# Recognition of NusB by a helical minibinder

A phenylalanine sits on a helix of NusB, with a valine and a threonine about a turn away and polar side chains all around. It marks the site studied here on this transcription antitermination protein from Alphaproteobacteria. The binder is a helical miniprotein of 90 residues.

Target: MSSTAPSKKTQRTSAREAAVQALFQISVTGASPERVIGEFLDRPVTDTSVAHKPQFRRIVTGAAECLTELDATIDPLLGERWSLKRLDTTLLCVLRCAIWELLHASRKAPARVIIAEYLKVAYGFAEDGEIRFANALLDRVARSARVSEFA

Starting binder: MSKKKKQRKFAEKLIERIAESLKEGKASVEEVEEVMEPLFGQSRSVRIAAFRFIKDQAKNPSNKAYRKVFKKIYKKYKKDKVTKKLLKEE

Predicted structure:
């Protein structure tokens, strides 16, 4: 039996967007990173595939292993308007993945590229004020972690 | 695509992936509640997607667990400003 699926367009999701989604799923459900990563890579749920699968795996594994450190980096930068408990979990996952890359990933991607790509992910759910906040926070982390990239 | 439409699509993908962990039509009340209730503490777009999803599932009388959890969520959040807006958008 042959069939042609009317919605057979496989959409490519960037490694960074997929990593944010995976980390969010881990946070909400408590599922192991290994299981969630496998679901993203081996079982497409929404007719999407992950671009750059090794990068996706590195980000999710790294961020999930470093949550305490990442949150400790974020918390002092929140000010009075925001707190970790009140911060949107999806936005928190953007910050966690971005900061993990800024601190721990190879330096092949410039910090400004990393930040821009994660802000692009945040535009999929966040309000303008949250975007400006995330940009400022990530810029502060980047300037501290990657001094040589900022003149 | 408008910013709100992009936000809705992103949130819908998140809900779909999370709901995949449930046994379709056979999940217990506890299983449905454990997965769905935390979503109602998230961003507005996620809350909207979660509310629409559980309301849609609850329309089917055979989805008894979803129907019970929907009533519980509604009762818990009925005075919340976001919940009230979602009810009006119907």
């Amino acid at each position: 039996m042959s069939s042609t699926a009317p919605s057979k367009k496989t959409q490519r999701t960037s490694a960074r967007e997929a990593a944010v989604q995976a980390l969010f799923q881990i946070s909400v459900t408590g599922a192991s990173p290994e299981r969630v990563i496998g679901e993203f890579l081996d079982r497409p749920v929404t007719d999407t595939s992950v671009a750059h699968k090794p990068q996706f795996r590195r980000i999710v594994t790294g961020a999930a292993e470093c949550l305490t450190e990442l949150d400790a980096t974020i918390d002092p930068l929140l000010g009075e308007r925001w707190s970790l408990k009140r911060l949107d979990t999806t936005l928190l996952c953007v910050l966690r993945c971005a900061i993990w890359e800024l601190l721990h990933a190879s330096r092949k991607a410039p910090a400004r590229v990393i930040i821009a790509e994660y802000l692009k992910v945040a535009y999929g759910f966040a309000e303008d004020g949250e975007i400006r906040f995330a940009n400022a926070l990530l810029d502060r982390v980047a300037r501290s972690a990657r001094v040589s990239e900022f003149a | 695509m408008s910013k709100k439409k992009k936000q809705r699509k992103f949130a819908e993908k998140l809900i779909e992936r999370i709901a995949e962990s449930l046994k379709e039509g056979k999940a217990s009340v506890e299983e449905v509640e454990e997965v769905m209730e935390p979503l109602f503490g998230q961003s507005r777009s996620v809350r909207i997607a979660a509310f629409r999803f559980i309301k849609d599932q609850a329309k089917n009388p055979s989805n008894k667990a979803y129907r019970k959890v929907f009533k519980k969520i509604y009762k818990k959040y009925k005075k919340d400003k976001v919940t009230k807006k979602l009810l009006k958008e119907e």

All structures and outcomes here are computed, and no affinity has been measured. Each mutant is made from the best design so far, called the template, and compared with it.

At the start, the binder's first helix lies across the site. Its K3, Q7 and F10 meet the target around F125, while its L14 and I18 rest on the target's phenylalanine F24. A binder loop carrying Q42 and S43 reaches target D88 and T89.

## The middle of the first helix

With R17F, the binder may well bind the target less avidly. The original arginine lies against target F40 and V45 and hydrogen-bonds to T48. Phenylalanine cannot make that bond, but the mutant has no reliably modelled position on the target, so its contacts cannot be compared. The template stands.

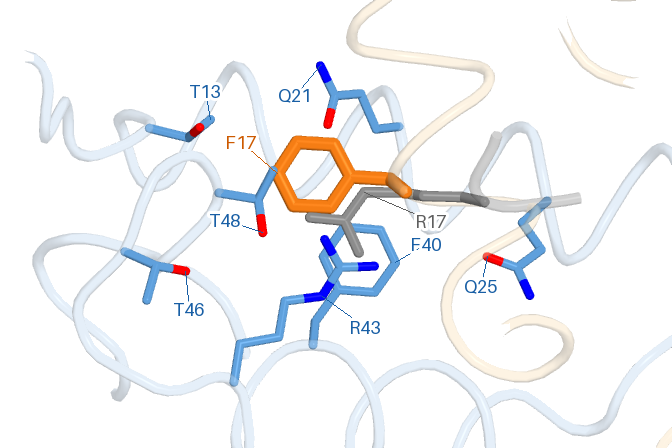
Binder mutation R17F near target F40, R43 and T48, with the old side chain gray, the new one orange and target residues blue. Throughout, dashed lines are the polar contacts of just the one model drawn; only those that persist from model to model count as bonds in the text.

I18M likely leaves complex formation unaffected. Isoleucine touches target F24, V28 and T29, and methionine keeps these partners while also reaching target Q25. This largely nonpolar patch appears to accept a flexible hydrophobic chain as well as a branched one. I18 stays.

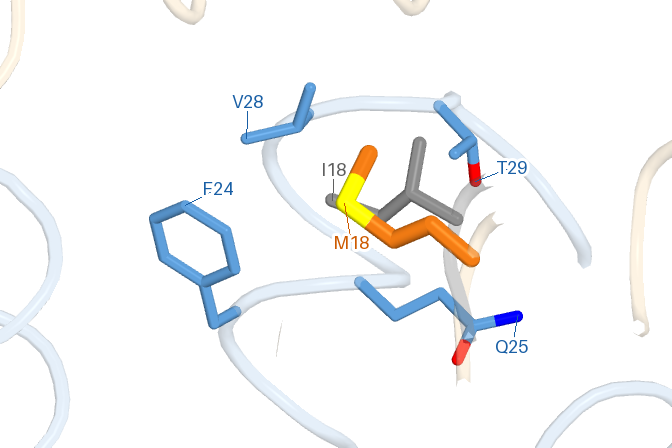
Binder mutation I18M beside target F24, Q25, V28 and T29.

The G25Q mutant is predicted to associate more readily than the template. Glycine makes no lasting contact, whereas glutamine lies against target R35. Nearby, binder R17 now touches target Q25, and binder S21 hydrogen-bonds to target E39. A neutral polar side chain is a reasonable neighbor for arginine, and replacing glycine may also steady the helix. This mutant becomes the template.

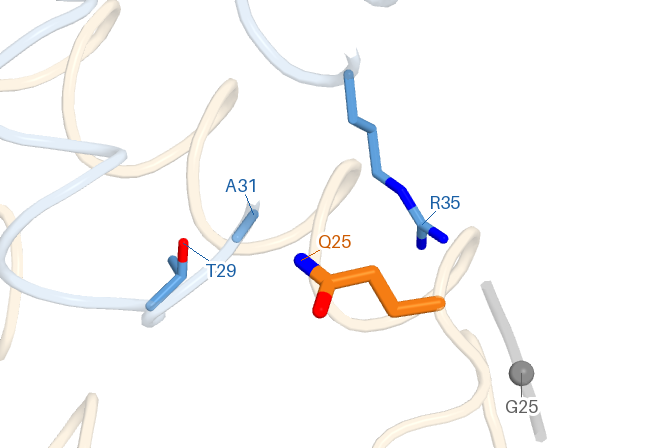
Binder mutation G25Q near target T29, A31 and R35, with the old binder laid onto the new pose.

## The binder loop and the flanking helices

With F10W/E12K/Q42G, predicted engagement of the target wanes. Binder F10 sits against target Q21, T90 and F125. Tryptophan keeps T90 and F125, exchanges Q21 for G124 and hydrogen-bonds to E17. Position 12 has no regular partner either way, and glycine at 42 reduces already faint contacts to a brush with target D88. Binder Q7 gains a bond to the backbone of target A126, while binder R17 leaves target Q25. The larger ring or a looser loop could be responsible, but the mutations are not separated, and none is kept.

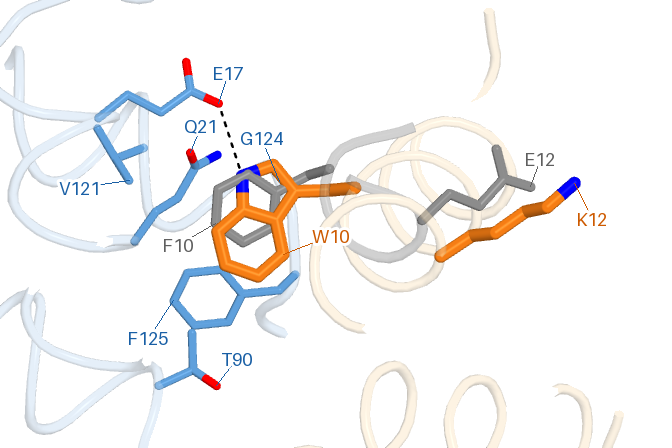
Binder mutations F10W and E12K, with target E17, Q21, T90 and F125.

Applied to this binder, I18Y/Q25R/Q42E is predicted to be detrimental to binding. Tyrosine at 18 retains target F24 and T29 and adds V28. Glutamate at 42 hydrogen-bonds to target T89, although it lies near the acidic D88. Arginine at 25 still touches target R35, now placing positive charge beside positive charge. That repulsion or the bulk of tyrosine may outweigh the new bonds, which include a salt bridge from binder E24 to target R43. The template is unchanged.

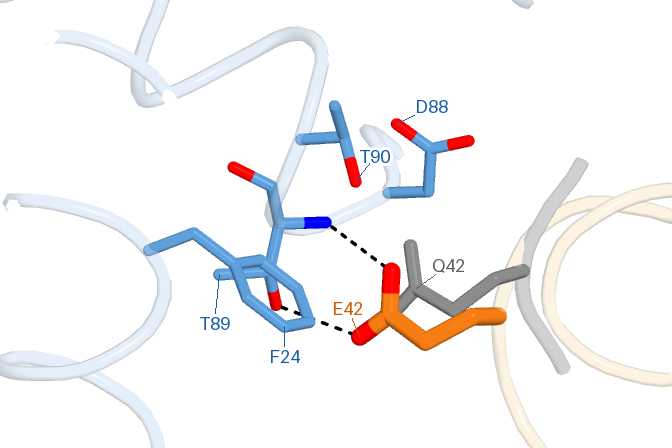
Binder mutation Q42E near target F24, D88, T89 and T90.

With Q42E alone, the modelled bond with the target is stronger than in the template. Glutamine only grazes target F24, D88 and T89, while glutamate hydrogen-bonds to both the side chain and the backbone of T89. A carboxylate is a good acceptor for hydroxyl and amide hydrogens, which plausibly explains the gain. The preceding loss therefore points to I18Y, Q25R or their combination. Q42E joins the template.

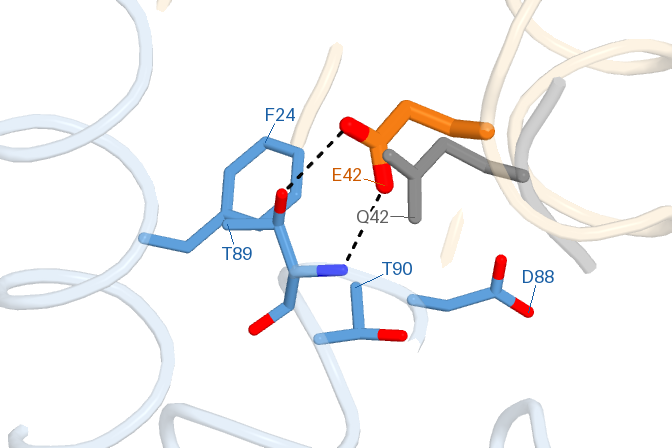
The single binder mutation Q42E, with target F24, D88, T89 and T90.

With V35Y/S45D, the binder may well bind far less avidly. Tyrosine touches target T29, as valine does in the template. Aspartate gives up the serine's faint contact with target F125, and binder R17 loses a hydrogen bond to target T46. These modest differences do not explain so large a drop. Both mutations are discarded.

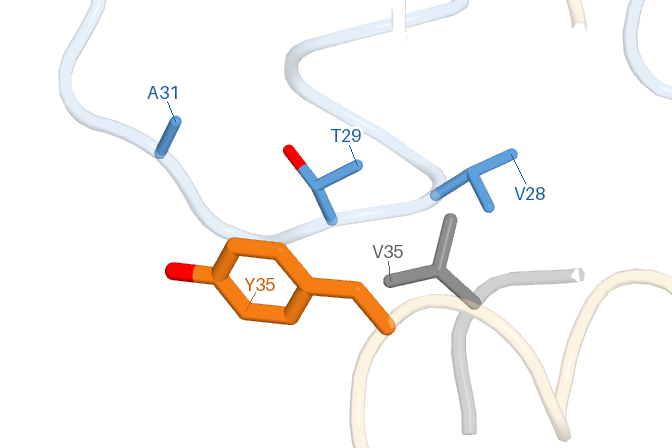
Binder mutation V35Y beside target V28, T29 and A31.

## The hydrophobic patch and its polar border

I18L likely makes little difference to complex formation. In the current template, isoleucine contacts target F24, Q25 and T29, whereas leucine settles on V28. Binder V35 takes up contact with target V28 as binder L39 loses it, and binder R17 switches its hydrogen bond from target T46 to T48. The interface seems to rearrange around a side chain of equal size at no net cost. Isoleucine is retained.

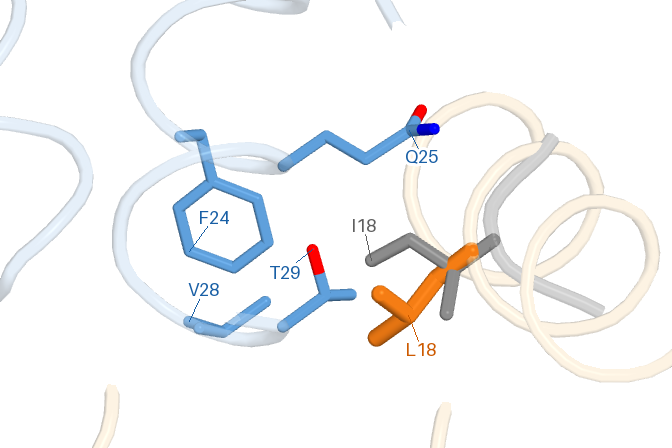
Binder mutation I18L among target F24, Q25, V28 and T29.

The I18T mutant is expected to associate less readily than the template. Threonine only skims the patch that isoleucine covers, and binder S43 no longer rests against target D88. Since methionine and leucine are tolerated, threonine is probably too small and too polar for this position. The template stands.

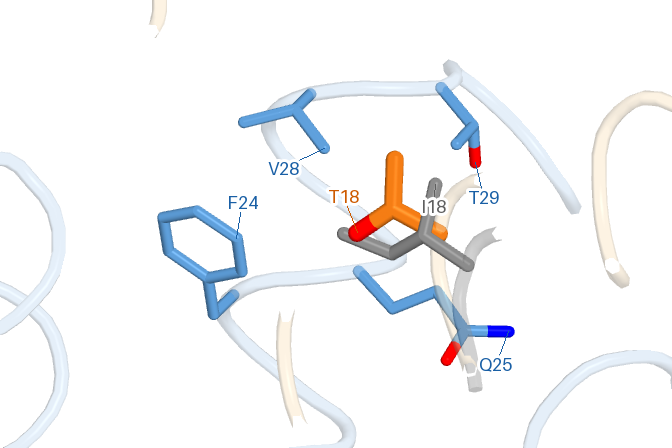
Binder mutation I18T facing target F24, Q25, V28 and T29.

With S21R, computed engagement of the target weakens. Serine hydrogen-bonds to target Q25 and E39. Arginine forms a salt bridge with E39, but loses the bond to Q25 and comes close to the target's positively charged R35. Binder Q25 lets go of R35, and binder E24 approaches the similarly charged target E39. The salt bridge apparently cannot repay these disturbances, and serine stays.

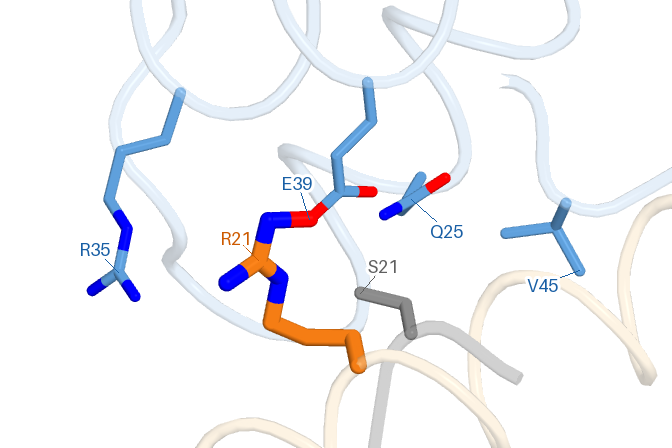
Binder mutation S21R near target Q25, R35, E39 and V45.

R17Y/V35L is predicted to be severely detrimental to binding. In the template, R17 touches target Q25, F40 and V45 and hydrogen-bonds to T46 and the backbone of E39, while binder V35 rests on target T29. The mutant cannot be placed on the target with confidence. Its resemblance to R17F suggests that an aromatic ring fits poorly at 17, though V35L may contribute. Neither is kept.

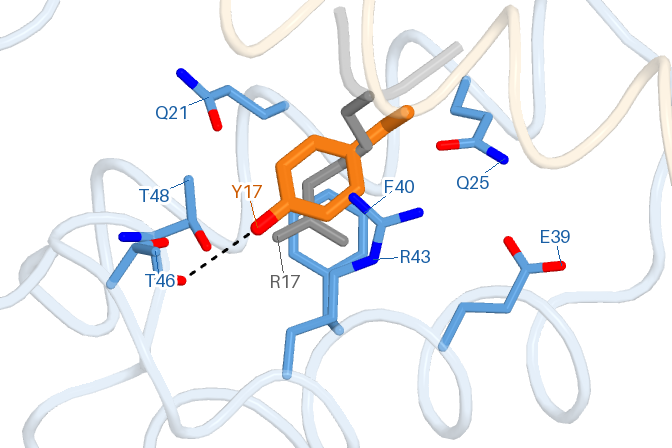
Binder mutation R17Y near target Q25, E39, F40 and T46.

In the R17N/V69L mutant, the predicted bond with the target is stronger than in the template. Asparagine trades the arginine's broad set of contacts for a hydrogen bond and close contact with target R43. Position 69, in the binder's fourth helix, has no persistent target contact before or after. Binder Q7 gains a hydrogen bond to target E127, while binder S21 loses its bond to target Q25. A small neutral amide may suit the neighborhood of R43 better than a cation or a ring, but an indirect effect of V69L cannot be excluded. Both enter the template.

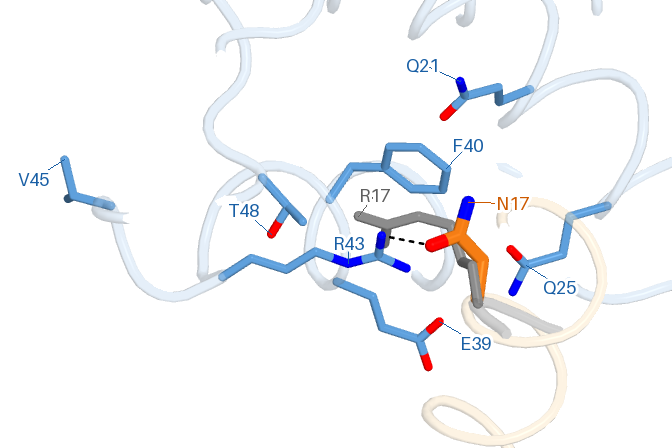
Binder mutation R17N near target Q21, E39, F40 and R43.

## The rim of the interface

With E31T, the binder may well bind just as before. Neither glutamate nor threonine at this position in the second helix holds a contact with the target, consistent with the charge mattering little there. E31 remains.

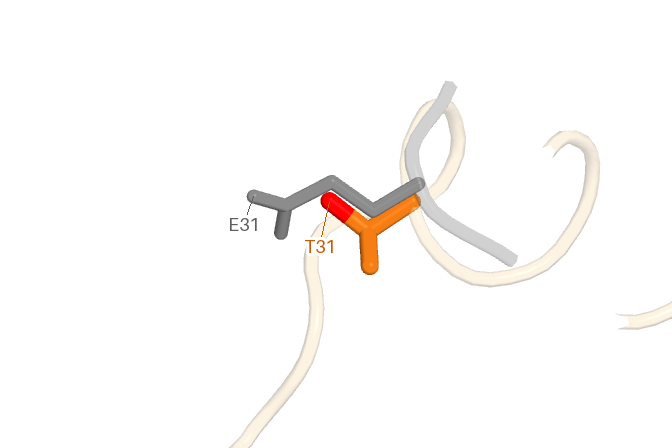
Binder mutation E31T, with no target residue close enough to be drawn.

K6R/R8L/K68E likely favors complex formation. Lysine at 6 hardly reaches target Y123 and G124, whereas arginine lies against both and hydrogen-bonds to the backbone of Y123. A guanidinium group is well suited to carbonyls exposed at the end of a helix. Binder K3 exchanges its bond to the backbone of target A126 for a salt bridge with E127, binder F10 gains target G124, and binder N17 bonds to target Q21. Positions 8 and 68 have no regular target partners, so K6R offers the most direct explanation, although it is not tested alone. All three are carried forward.

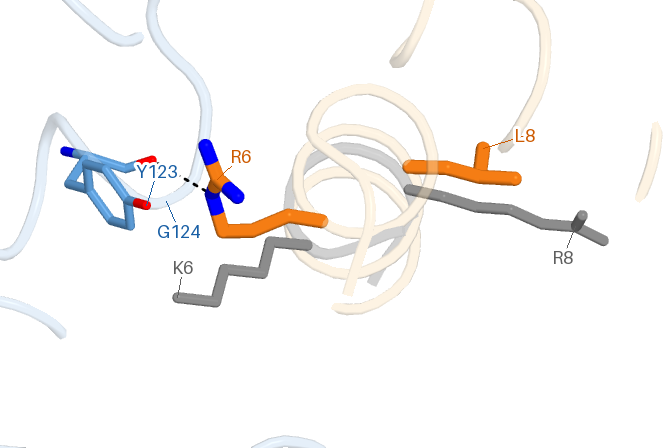
Binder mutations K6R and R8L, with target Y123 and G124.

The K23I/P38K mutant is predicted to associate more readily than the template. Position 23 makes no lasting contact in either form. Proline at 38 only brushes target V28, while lysine lies against it and hydrogen-bonds to its backbone. Binder I18 gains contact with target F24 and V28, and binder S21 recovers its bond to target Q25. Removing proline may also regularize the second helix, but the shares of the two mutations are unknown. Both are kept.

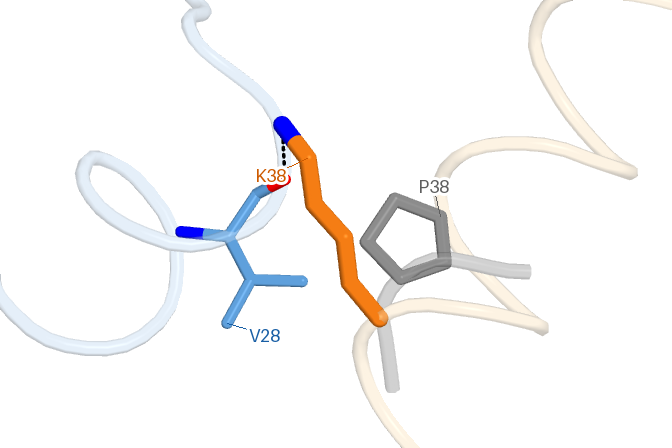
Binder mutation P38K beside target V28.

## The assembled interface

The best design overall carries K6R/R8L/R17N/K23I/G25Q/P38K/Q42E/K68E/V69L. It is predicted to bind far better than the starting binder, and its interface is modelled with confidence.

Final binder: MSKKKRQLKFAEKLIENIAESLIEQKASVEEVEEVMEKLFGESRSVRIAAFRFIKDQAKNPSNKAYRELFKKIYKKYKKDKVTKKLLKEE

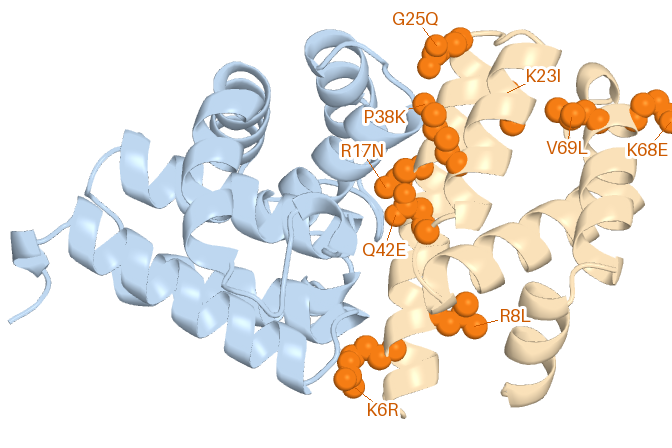
The whole final complex, with the target pale blue, the binder pale orange and side chains that differ from the start as orange spheres.

## What NusB asks of a binder

The predictions favor a hydrophobic center. Binder L14, I18, L39 and V46 gather on target F24, binder V35 rests on target T29, and binder F10 lies against target T90, V121 and F125. Position 18 does best with a medium-sized nonpolar side chain such as isoleucine, leucine or methionine.

Around this center, the favored designs place well-matched polar groups. Binder K3 pairs with target E127 and D128, and binder R6, Q7 and K38 bond to the target backbone at Y123, F125 and V28, respectively. Serine at 21 links target Q25 and E39, and glutamine at 25 meets target R35. In the loop, glutamate at 42 bonds to target T89 despite the nearby D88, which binder S43 engages. Asparagine at 17 belongs to the favored design, though it keeps no steady contact in the final model.

The predictions argue against an aromatic ring at 17, a small polar residue at 18, and arginine at 21, close to target R35. Arginine at 25, tryptophan at 10, tyrosine at 18 and larger residues at 35 also merit caution, though each is seen only alongside other mutations.